Researcher: The starting design is an 87-residue minibinder against dihydrodipicolinate reductase from Rhodobacterales.

Target: MRQFVLFFMLCWPLAVQADEAAWTPLSGAQISAALTGRVVQYGSAWQDFRASGKTLYNAGRDSWGYWRVEGDQYCSQWPPSDLWACYDMTGNGDRLRFIGAAGDISEAVYRPAAD

Starting design: MSIPEKIFELLDIAEEFQRLVDSGELSEEQKREIISIIKEYLENTIPELFEEIDKKSPDPVMMKQQTEAIFQHFQKLLKRLEEELAQ

Folding the sequences together gives this model.
């Protein structure tokens, strides 16, 4: 009988899930719109996504690669490797998350438009 | 040494090994030395870097993406060097 009053335990799970419910999956069109021509910041590292399909990752030094949208995923390739790897993305306002296969997350915010 | 610095050092080493292999000027002994070094990177150094990224990095997806590209680059160099020695 007292096992499931969903009400009390729901408060705690609902409170935890409220922050995650603010993050929504991005479609391919949304990913393209979110990244193209933009620079995002991952703390001290940053990444520039060019409309040409080139991308620059900087974590203290430049690393050039390629990016594209495939279906509803962000994909990138970092020469001389020919590996394309793809990631789901979620968004929350001006915050973005790249979701790794193990559930790991890189979170980014837009850099102010300065260049 | 920071995680990005370790990634870039490995990237530089892979690029230098690529240049040496492409030169066509390596002796058989030099090829075996490079193979030994690449195997150490693939078996120990890079796996340890993946673990460090998971424990410490604020952007693990991006750092692992870079590290995976380097891992693949070393694997291709290893395969090519082993094929050259088999000829």
């Amino acid at each position: 009988m007292r096992q499931f009053v969903l009400f009390f335990m729901l408060c705690w799970p609902l409170a935890v899930q409220a922050d995650e419910a603010a993050w929504t999956p991005l479609s391919g069109a949304q990913i393209s719109a979110a990244l193209t021509g933009r620079v995002v910041q991952y703390g001290s590292a940053w990444q520039d996504f060019r409309a040409s399909g080139k991308t620059l990752y900087n974590a203290g030094r430049d690393s050039w690669g390629y990016w594209r949208v495939e279906g509803d995923q962000y994909c990138s390739q970092w020469p001389p490797s020919d590996l394309w790897a793809c990631y789901d993305m979620t968004g929350n306002g001006d915050r973005l998350r790249f979701i790794g296969a193990a559930g790991d997350i890189s979170e980014a915010v837009y850099r102010p438009a300065a260049d | 040494m920071s995680i990005p610095e370790k990634i870039f050092e490995l990237l530089d080493i892979a690029e230098e090994f690529q240049r040496l292999v492409d030169s066509g000027e390596l002796s058989e002994e030099q090829k075996r030395e490079i193979i030994s070094i690449i195997k150490e990177y693939l078996e120990n150094t890079i796996p340890e870097l993946f673990e460090e990224i998971d424990k410490k990095s604020p952007d693990p997806v991006m750092m692992k993406q870079q590290t995976e590209a380097i891992f693949q680059h070393f694997q291709k160099l290893l395969k090519r060097l082993e094929e050259e020695l088999a000829q």

How does it sit?

Modeller: Every structure and binding effect here is computed rather than measured. Helix 3 supplies most of the interface. Its V61 and M62 lie against the target's aromatic-rich strands, their backbones hydrogen-bonding to target S106. Binder Q65 and Q66 meet target W78, and Q72, H73 and K76 reach the target loop from P80 to L83. Binder D59 contacts the target just before this helix, while helix 1 rests on target A59 and R61.

Researcher: Take F8→H/Q66→L. Binder F8 touches target A59 and R61; Q66 touches target Y57 and W78 and hydrogen-bonds to S63. Briefly, what happens to binding?

Modeller: The pair is predicted to impair it. The pose shifts, H8 bonds to target S63, and binder D12 loses its salt bridge to target R61. Leucine still packs, so the displacement may be the cost.

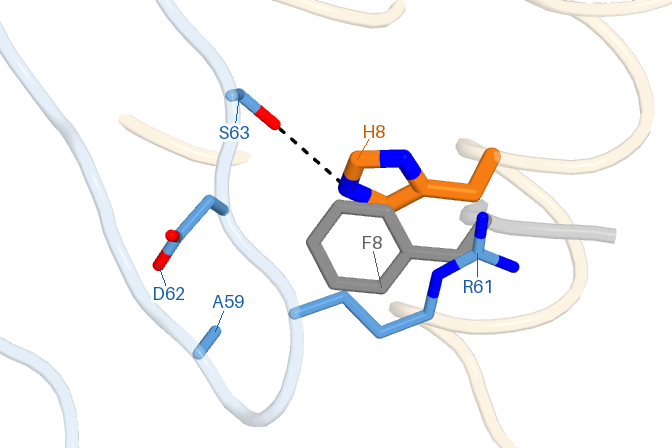
F8→H near target A59, R61 and S63, with the old side chain gray, the new one orange and target residues blue. Each close-up shows one of several predicted models, with close polar atoms joined by dashes; the text goes by what most predictions agree on, which may be fewer bonds.

Researcher: T67→V/K79→E changes helix 3 residues with no stable target contact. Does it hurt binding?

Modeller: No, it is predicted to help, and this candidate becomes the running best. Neither new residue engages the target, so contacts don't explain the gain.

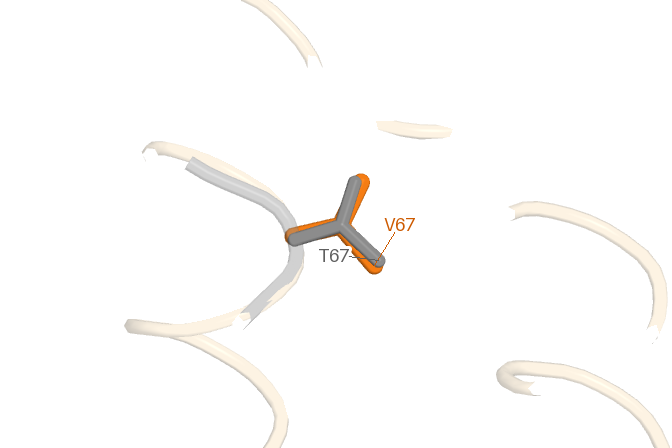
T67→V, with no target residue near enough to show.

Researcher: Binder D59 touches target Y42 and bonds to Y57 and S106; M62 lies against those three and target F98. Would you keep or drop D59→M/M62→E?

Modeller: Drop it; predicted binding suffers greatly. The pose shifts, and E62 hydrogen-bonds to target Q47, Y74, S76 and W78. Those bonds may not repay the cost of taking a charge out of water.

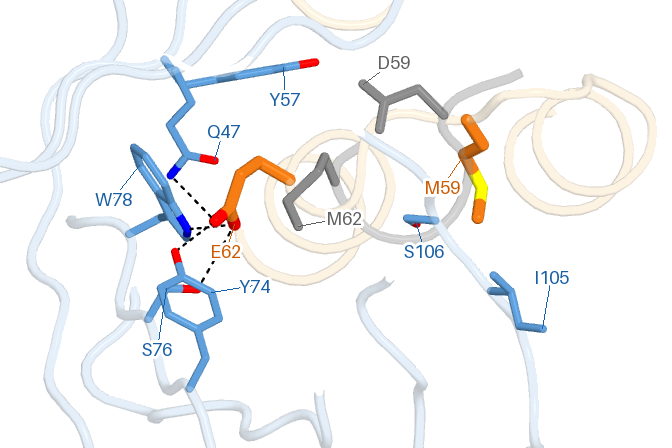
M62→E and D59→M with target Q47, Y57, Y74, W78 and S106.

Researcher: In helix 3, M63 grazes target Y57 and F74 has no lasting target contact. What is your verdict on M63→D/F74→L?

Modeller: A predicted help, and the new running best. D63 still only grazes target Y57, while binder D59 trades its bond to that tyrosine for the target G43 backbone. Binder Q65 and Q66 lose bonds. Aspartate often stabilizes a helix's start, which might contribute, but neither substitution is isolated.

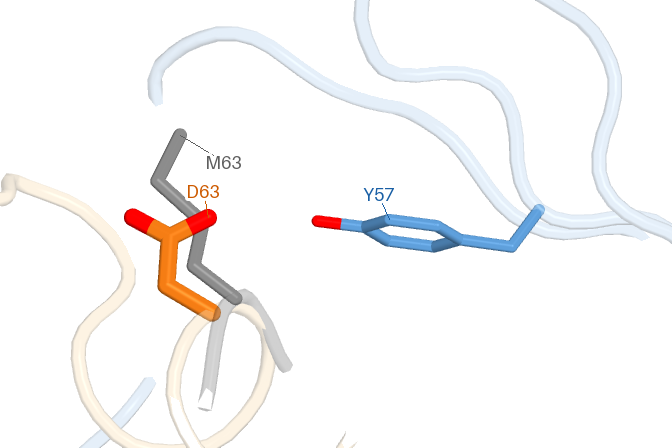
M63→D beside target Y57.

Researcher: In helix 3, P60 rests on target D104 and I105, and A69 skims target W78 and S81. Briefly, P60→W/A69→N and binding?

Modeller: Severely impaired, in the prediction. No reliable pose emerges, so there are no contacts to interpret. Tryptophan may be too bulky where proline starts the helix.

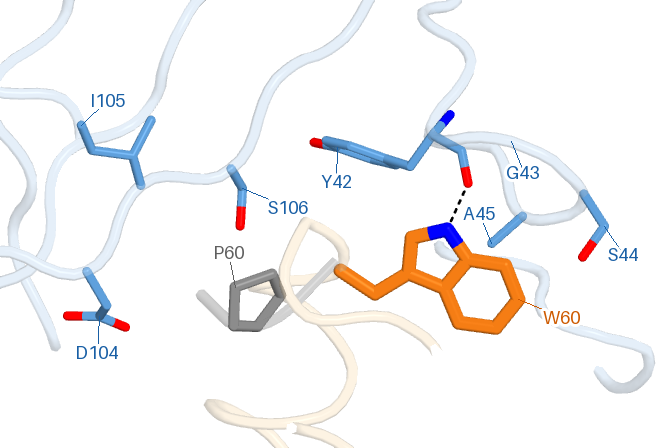
P60→W with target Y42, D104, I105 and S106.

Researcher: Binder Q65 bonds to target S76 and touches W78; Q66 lies against target Y57 and W78. Does Q65→L/Q66→F hurt?

Modeller: Yes, it hurts modelled binding badly. Both replacements pack against target aromatics, but leucine cannot make the bond to target S76, and binder M62 loses target F98 and S106. This patch seems to need more than hydrophobic contact.

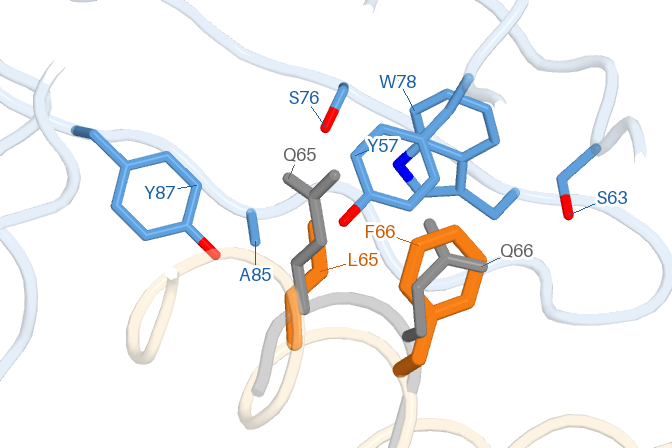
Q65→L and Q66→F with target Y57, S76, W78 and Y87.

Researcher: Binder F8 sits on target A59 and R61, and D63 brushes target Y57. Keep or drop F8→D/D63→I?

Modeller: Drop it; computed binding falls sharply, although D8 forms a salt bridge with target R61 and I63 packs against target Y57. Binder D59 loses its bond to target G43, so a disturbed entrance to helix 3 could outweigh those gains.

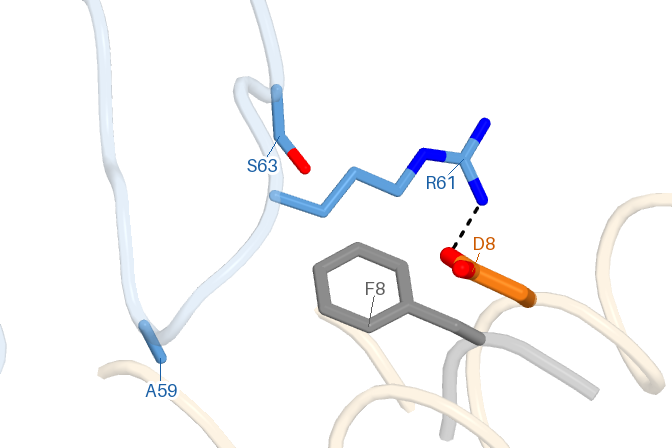
F8→D with target A59, R61 and S63.

Researcher: Binder D59 now touches target Y42 and bonds to G43 and S44; M62 contacts target Y42, Y57, F98 and S106. Your verdict on D59→T/M62→V?

Modeller: A large predicted hindrance. T59 bonds through its backbone to target S106 but loses the loop bonds, and the shorter V62 no longer reaches target F98. Either loss could matter.

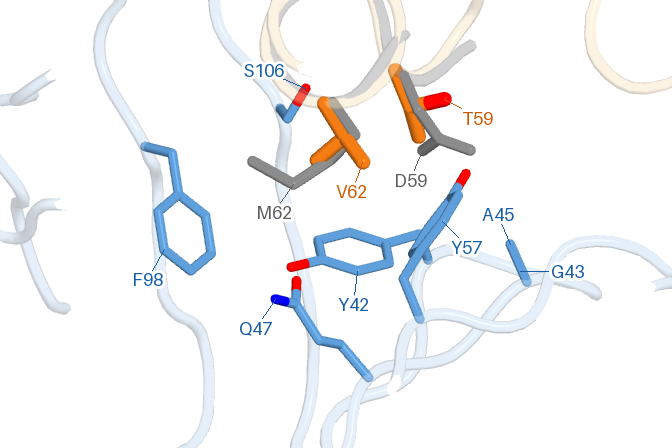
M62→V and D59→T with target Y42, G43, Y57, F98 and S106.

Researcher: Binder D12 pairs with target R61, and Q66 leans on target Y57 and W78. In short, what does D12→E/Q66→D do to binding?

Modeller: It is expected to impair it greatly. The binder adopts a different pose where neither new residue holds a contact. Glutamate preserves the charge but changes the reach, and aspartate may suit the aromatic patch poorly.

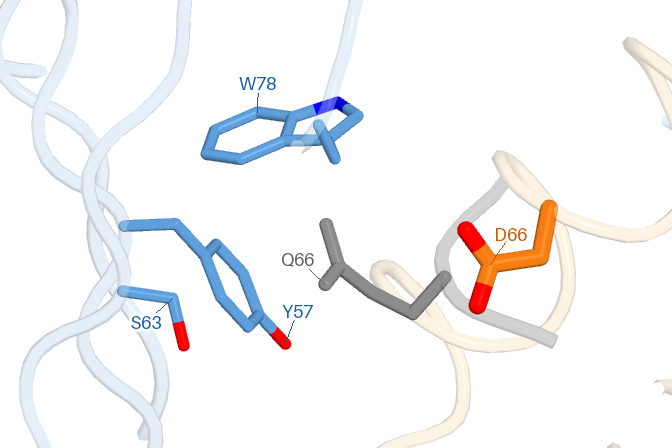
Q66→D with target Y57, S63 and W78.

Researcher: L11 in helix 1 just reaches target R61; binder Q72 hydrogen-bonds to target S81, D82 and the L83 backbone. Does L11→I/Q72→D hurt?

Modeller: No, predicted binding improves, making this the running best. I11 stays peripheral. D72 keeps the bond to target S81 and contact with L83, and binder Q65 gains packing against target Y87. Yet D72 loses bonds and sits near the like-charged target D82, so the contacts don't readily explain the improvement.

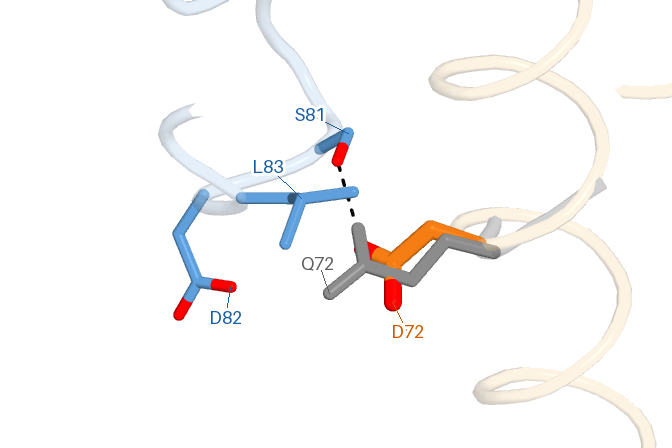
Q72→D with target S81, D82 and L83.

Researcher: D54 in helix 2 lies near the like charge of target D104, and binder D59 holds the target loop from Y42 to S44. Would you keep D54→L/D59→L?

Modeller: Drop it; modelled binding suffers heavily. L54 makes no stable contact, and L59 has only a backbone bond to target S106. Releasing the loop probably costs more than any relief from repulsion returns.

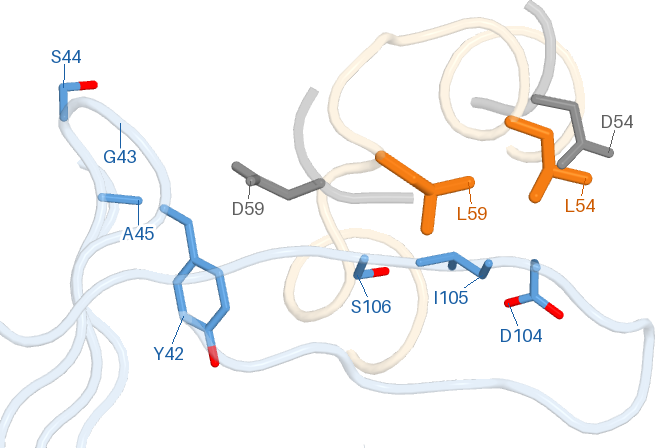
D59→L and D54→L with target Y42, G43, S44, D104 and S106.

Researcher: Binder D63 lightly touches target Y57, and H73 rests on target P80. Is D63→G/H73→L a help, a hindrance or neither?

Modeller: A major hindrance, by prediction. L73 still meets target P80, but G63 has no stable contact, and binder D59 loses its bonds to the target G43 and S44 backbone. Flexible glycine may loosen the start of helix 3.

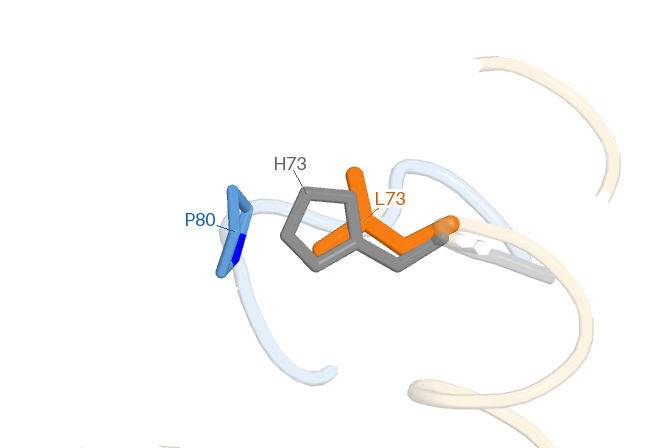
H73→L beside target P80.

Researcher: Binder V61 nestles among target Y87, F98 and D104 to S106; Q65 here bonds to target S76 and W78 and touches Y87. Briefly, V61→Y/Q65→E and binding?

Modeller: Strongly impaired, as computed. Y61 adds bonds to target Q47 and Y74, and E65 bonds to target S76, W78 and Y87, but binder D59 loses its hold on the target loop's backbone. The larger ring may displace the binder, or the new charge may be costly to bury.

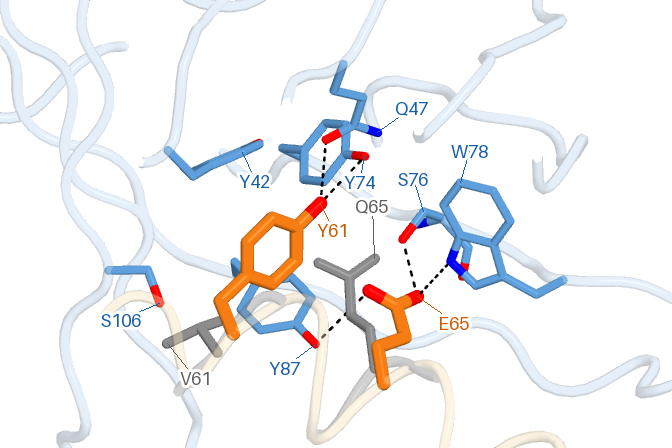
V61→Y and Q65→E with target Q47, Y74, S76, W78 and Y87.

Researcher: F8→S/D54→V removes the ring lying on target A59 and R61 and the charge near target D104. Does it hurt?

Modeller: No, predicted binding is essentially unchanged, and the running best stays. S8 hydrogen-bonds to target R61, binder I11 settles against that arginine, and V54 makes no lasting contact. The new contacts may compensate for the ring, or the substitutions may offset each other.

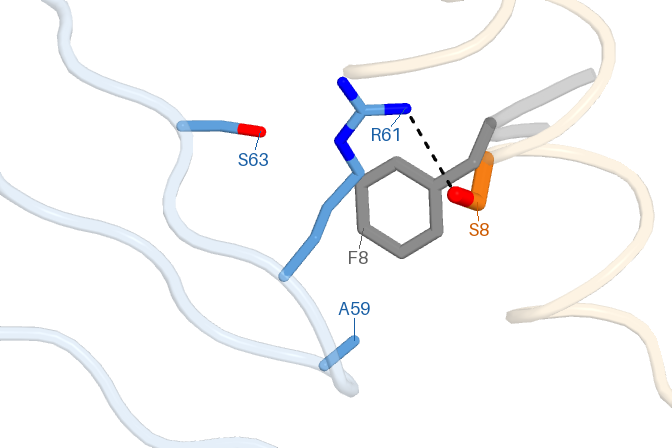
F8→S with target A59, R61 and S63.

Researcher: Binder K64 forms a salt bridge with target D104, and Q65 bonds to target S76 and W78. Keep or drop K64→H/Q65→F?

Modeller: Drop it; expected binding is far weaker. H64 only grazes target D104. F65 lies against target S76, W78, A85 and Y87, but that packing apparently cannot replace the lost salt bridge and hydrogen bonds.

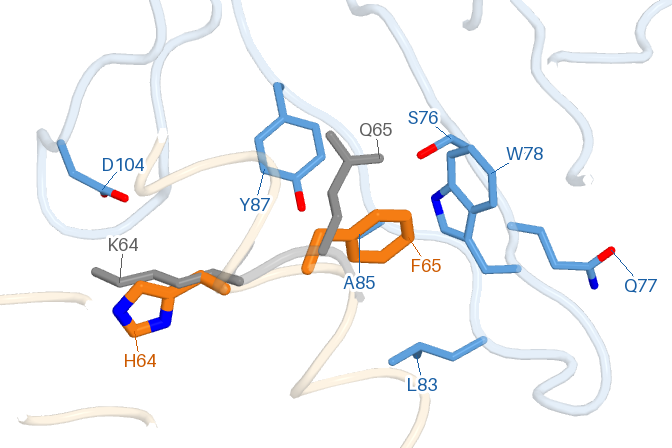
Q65→F and K64→H with target S76, W78, Y87 and D104.

Researcher: Binder D12 pairs with target R61, while E68 in helix 3 skims target L83, A85 and Y87. Your verdict on D12→S/E68→D?

Modeller: A predicted hindrance. S12 has no stable contact, and D68 brushes only target L83. The missing salt bridge is a plausible cause, though the shorter side chain at 68 may contribute.

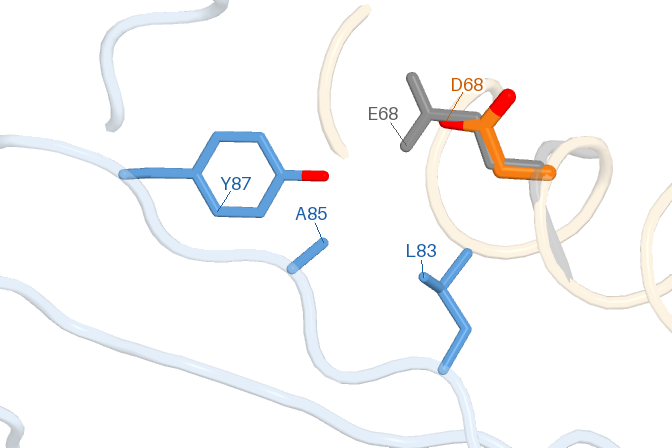
E68→D with target L83, A85 and Y87.

Researcher: P58 in the binder's loop grazes target G43 and S44; F71 in helix 3 has no persistent target contact. Briefly, P58→V/F71→Y and binding?

Modeller: No appreciable effect is predicted, so neither is carried forward. V58 meets target G43, Y71 stays out of the interface, and binder Q65 loses contact with target Y87. These peripheral positions seem to tolerate this pair.

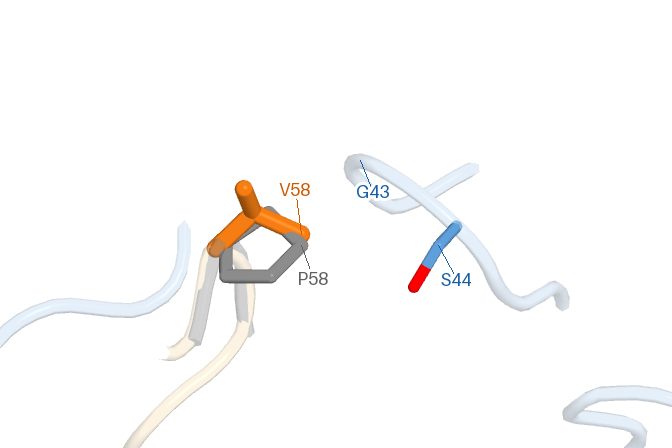
P58→V with target G43 and S44.

Researcher: Binder M62 contacts target Y42, Y57, F98 and S106, and Q65 bonds to target S76 and W78. Does M62→I/Q65→L hurt?

Modeller: Yes, it hurts predicted binding greatly. I62 keeps methionine's partners, while L65 touches target W78 and Y87 without hydrogen bonds. That suggests the lost glutamine bonds matter, although branched isoleucine could also fit less well.

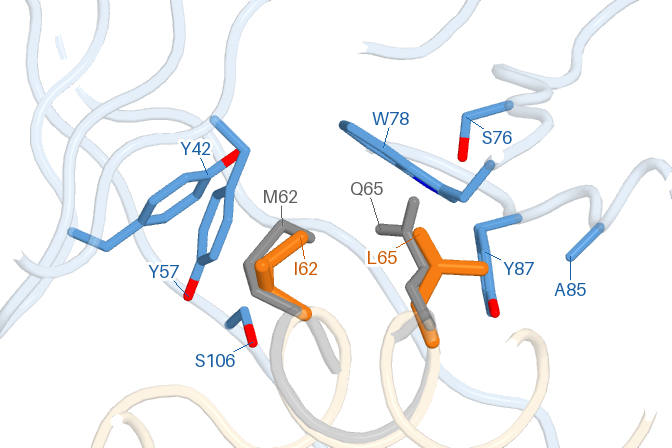
M62→I and Q65→L with target Y42, Y57, S76, W78 and Y87.

Researcher: Binder D59 bonds to target G43 and S44, and V61 fits against target Y87, F98 and D104 to S106. Would you keep D59→K/V61→W?

Modeller: Drop it; modelled binding suffers severely. K59 touches target Y42 and A45 without the loop bonds. W61 reaches target Y74, while binder M62 loses target F98 and its backbone bond to S106. Tryptophan may be crowding its neighbour.

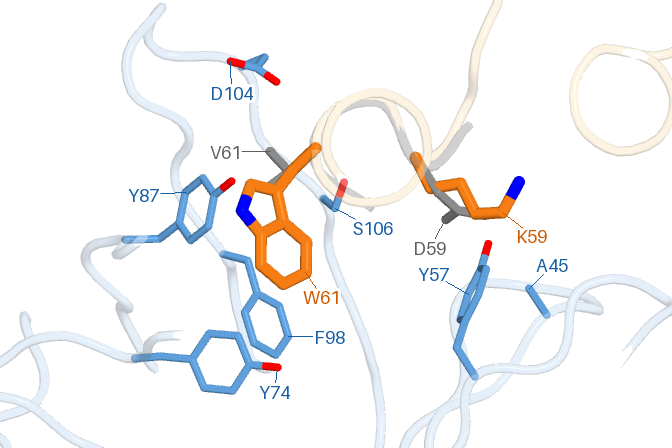
V61→W and D59→K with target A45, Y74, Y87, F98 and S106.

Researcher: Which design is best overall?

Modeller: The one carrying L11→I/M63→D/T67→V/Q72→D/F74→L/K79→E. It is predicted to bind far better than the start, with a confidently modelled interface.

Final design: MSIPEKIFELIDIAEEFQRLVDSGELSEEQKREIISIIKEYLENTIPELFEEIDKKSPDPVMDKQQVEAIFDHLQKLLERLEEELAQ

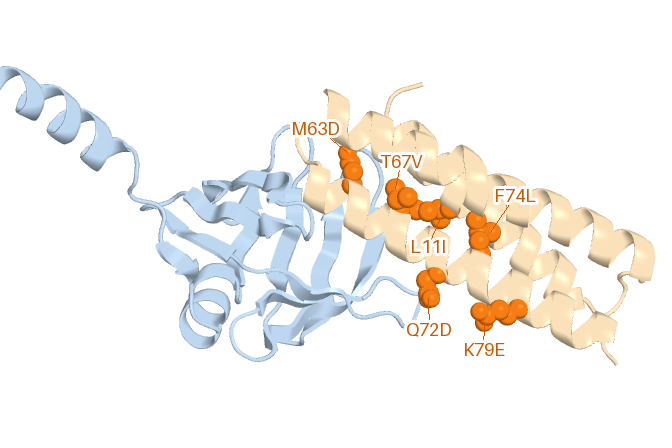
The final complex, with the target pale blue, the binder pale orange and side chains that differ from the start as orange spheres.

Researcher: What does this target want from a binder?

Modeller: The substitutions come in pairs, so individual preferences are inferences. The predictions favor aspartate at binder 59 to bond with target G43 and S44, proline at 60, compact valine at 61, and long, flexible methionine at 62 against the target's aromatics. They favor glutamine at binder 65, a neutral hydrogen-bonding partner for target S76 and W78, and at 66 beside target Y57. They also favor keeping the salt bridges from binder D12 to target R61 and binder K64 to target D104.

The predicted gains come from outside that core, including aspartates at binder 63 and 72, while binder 8, 54, 58 and 71 allow some variation. The predictions argue against large rings at binder 60 or 61, acidic residues at 62, 65 or 66, and hydrophobic replacements at 59 or 65, even when these add contacts.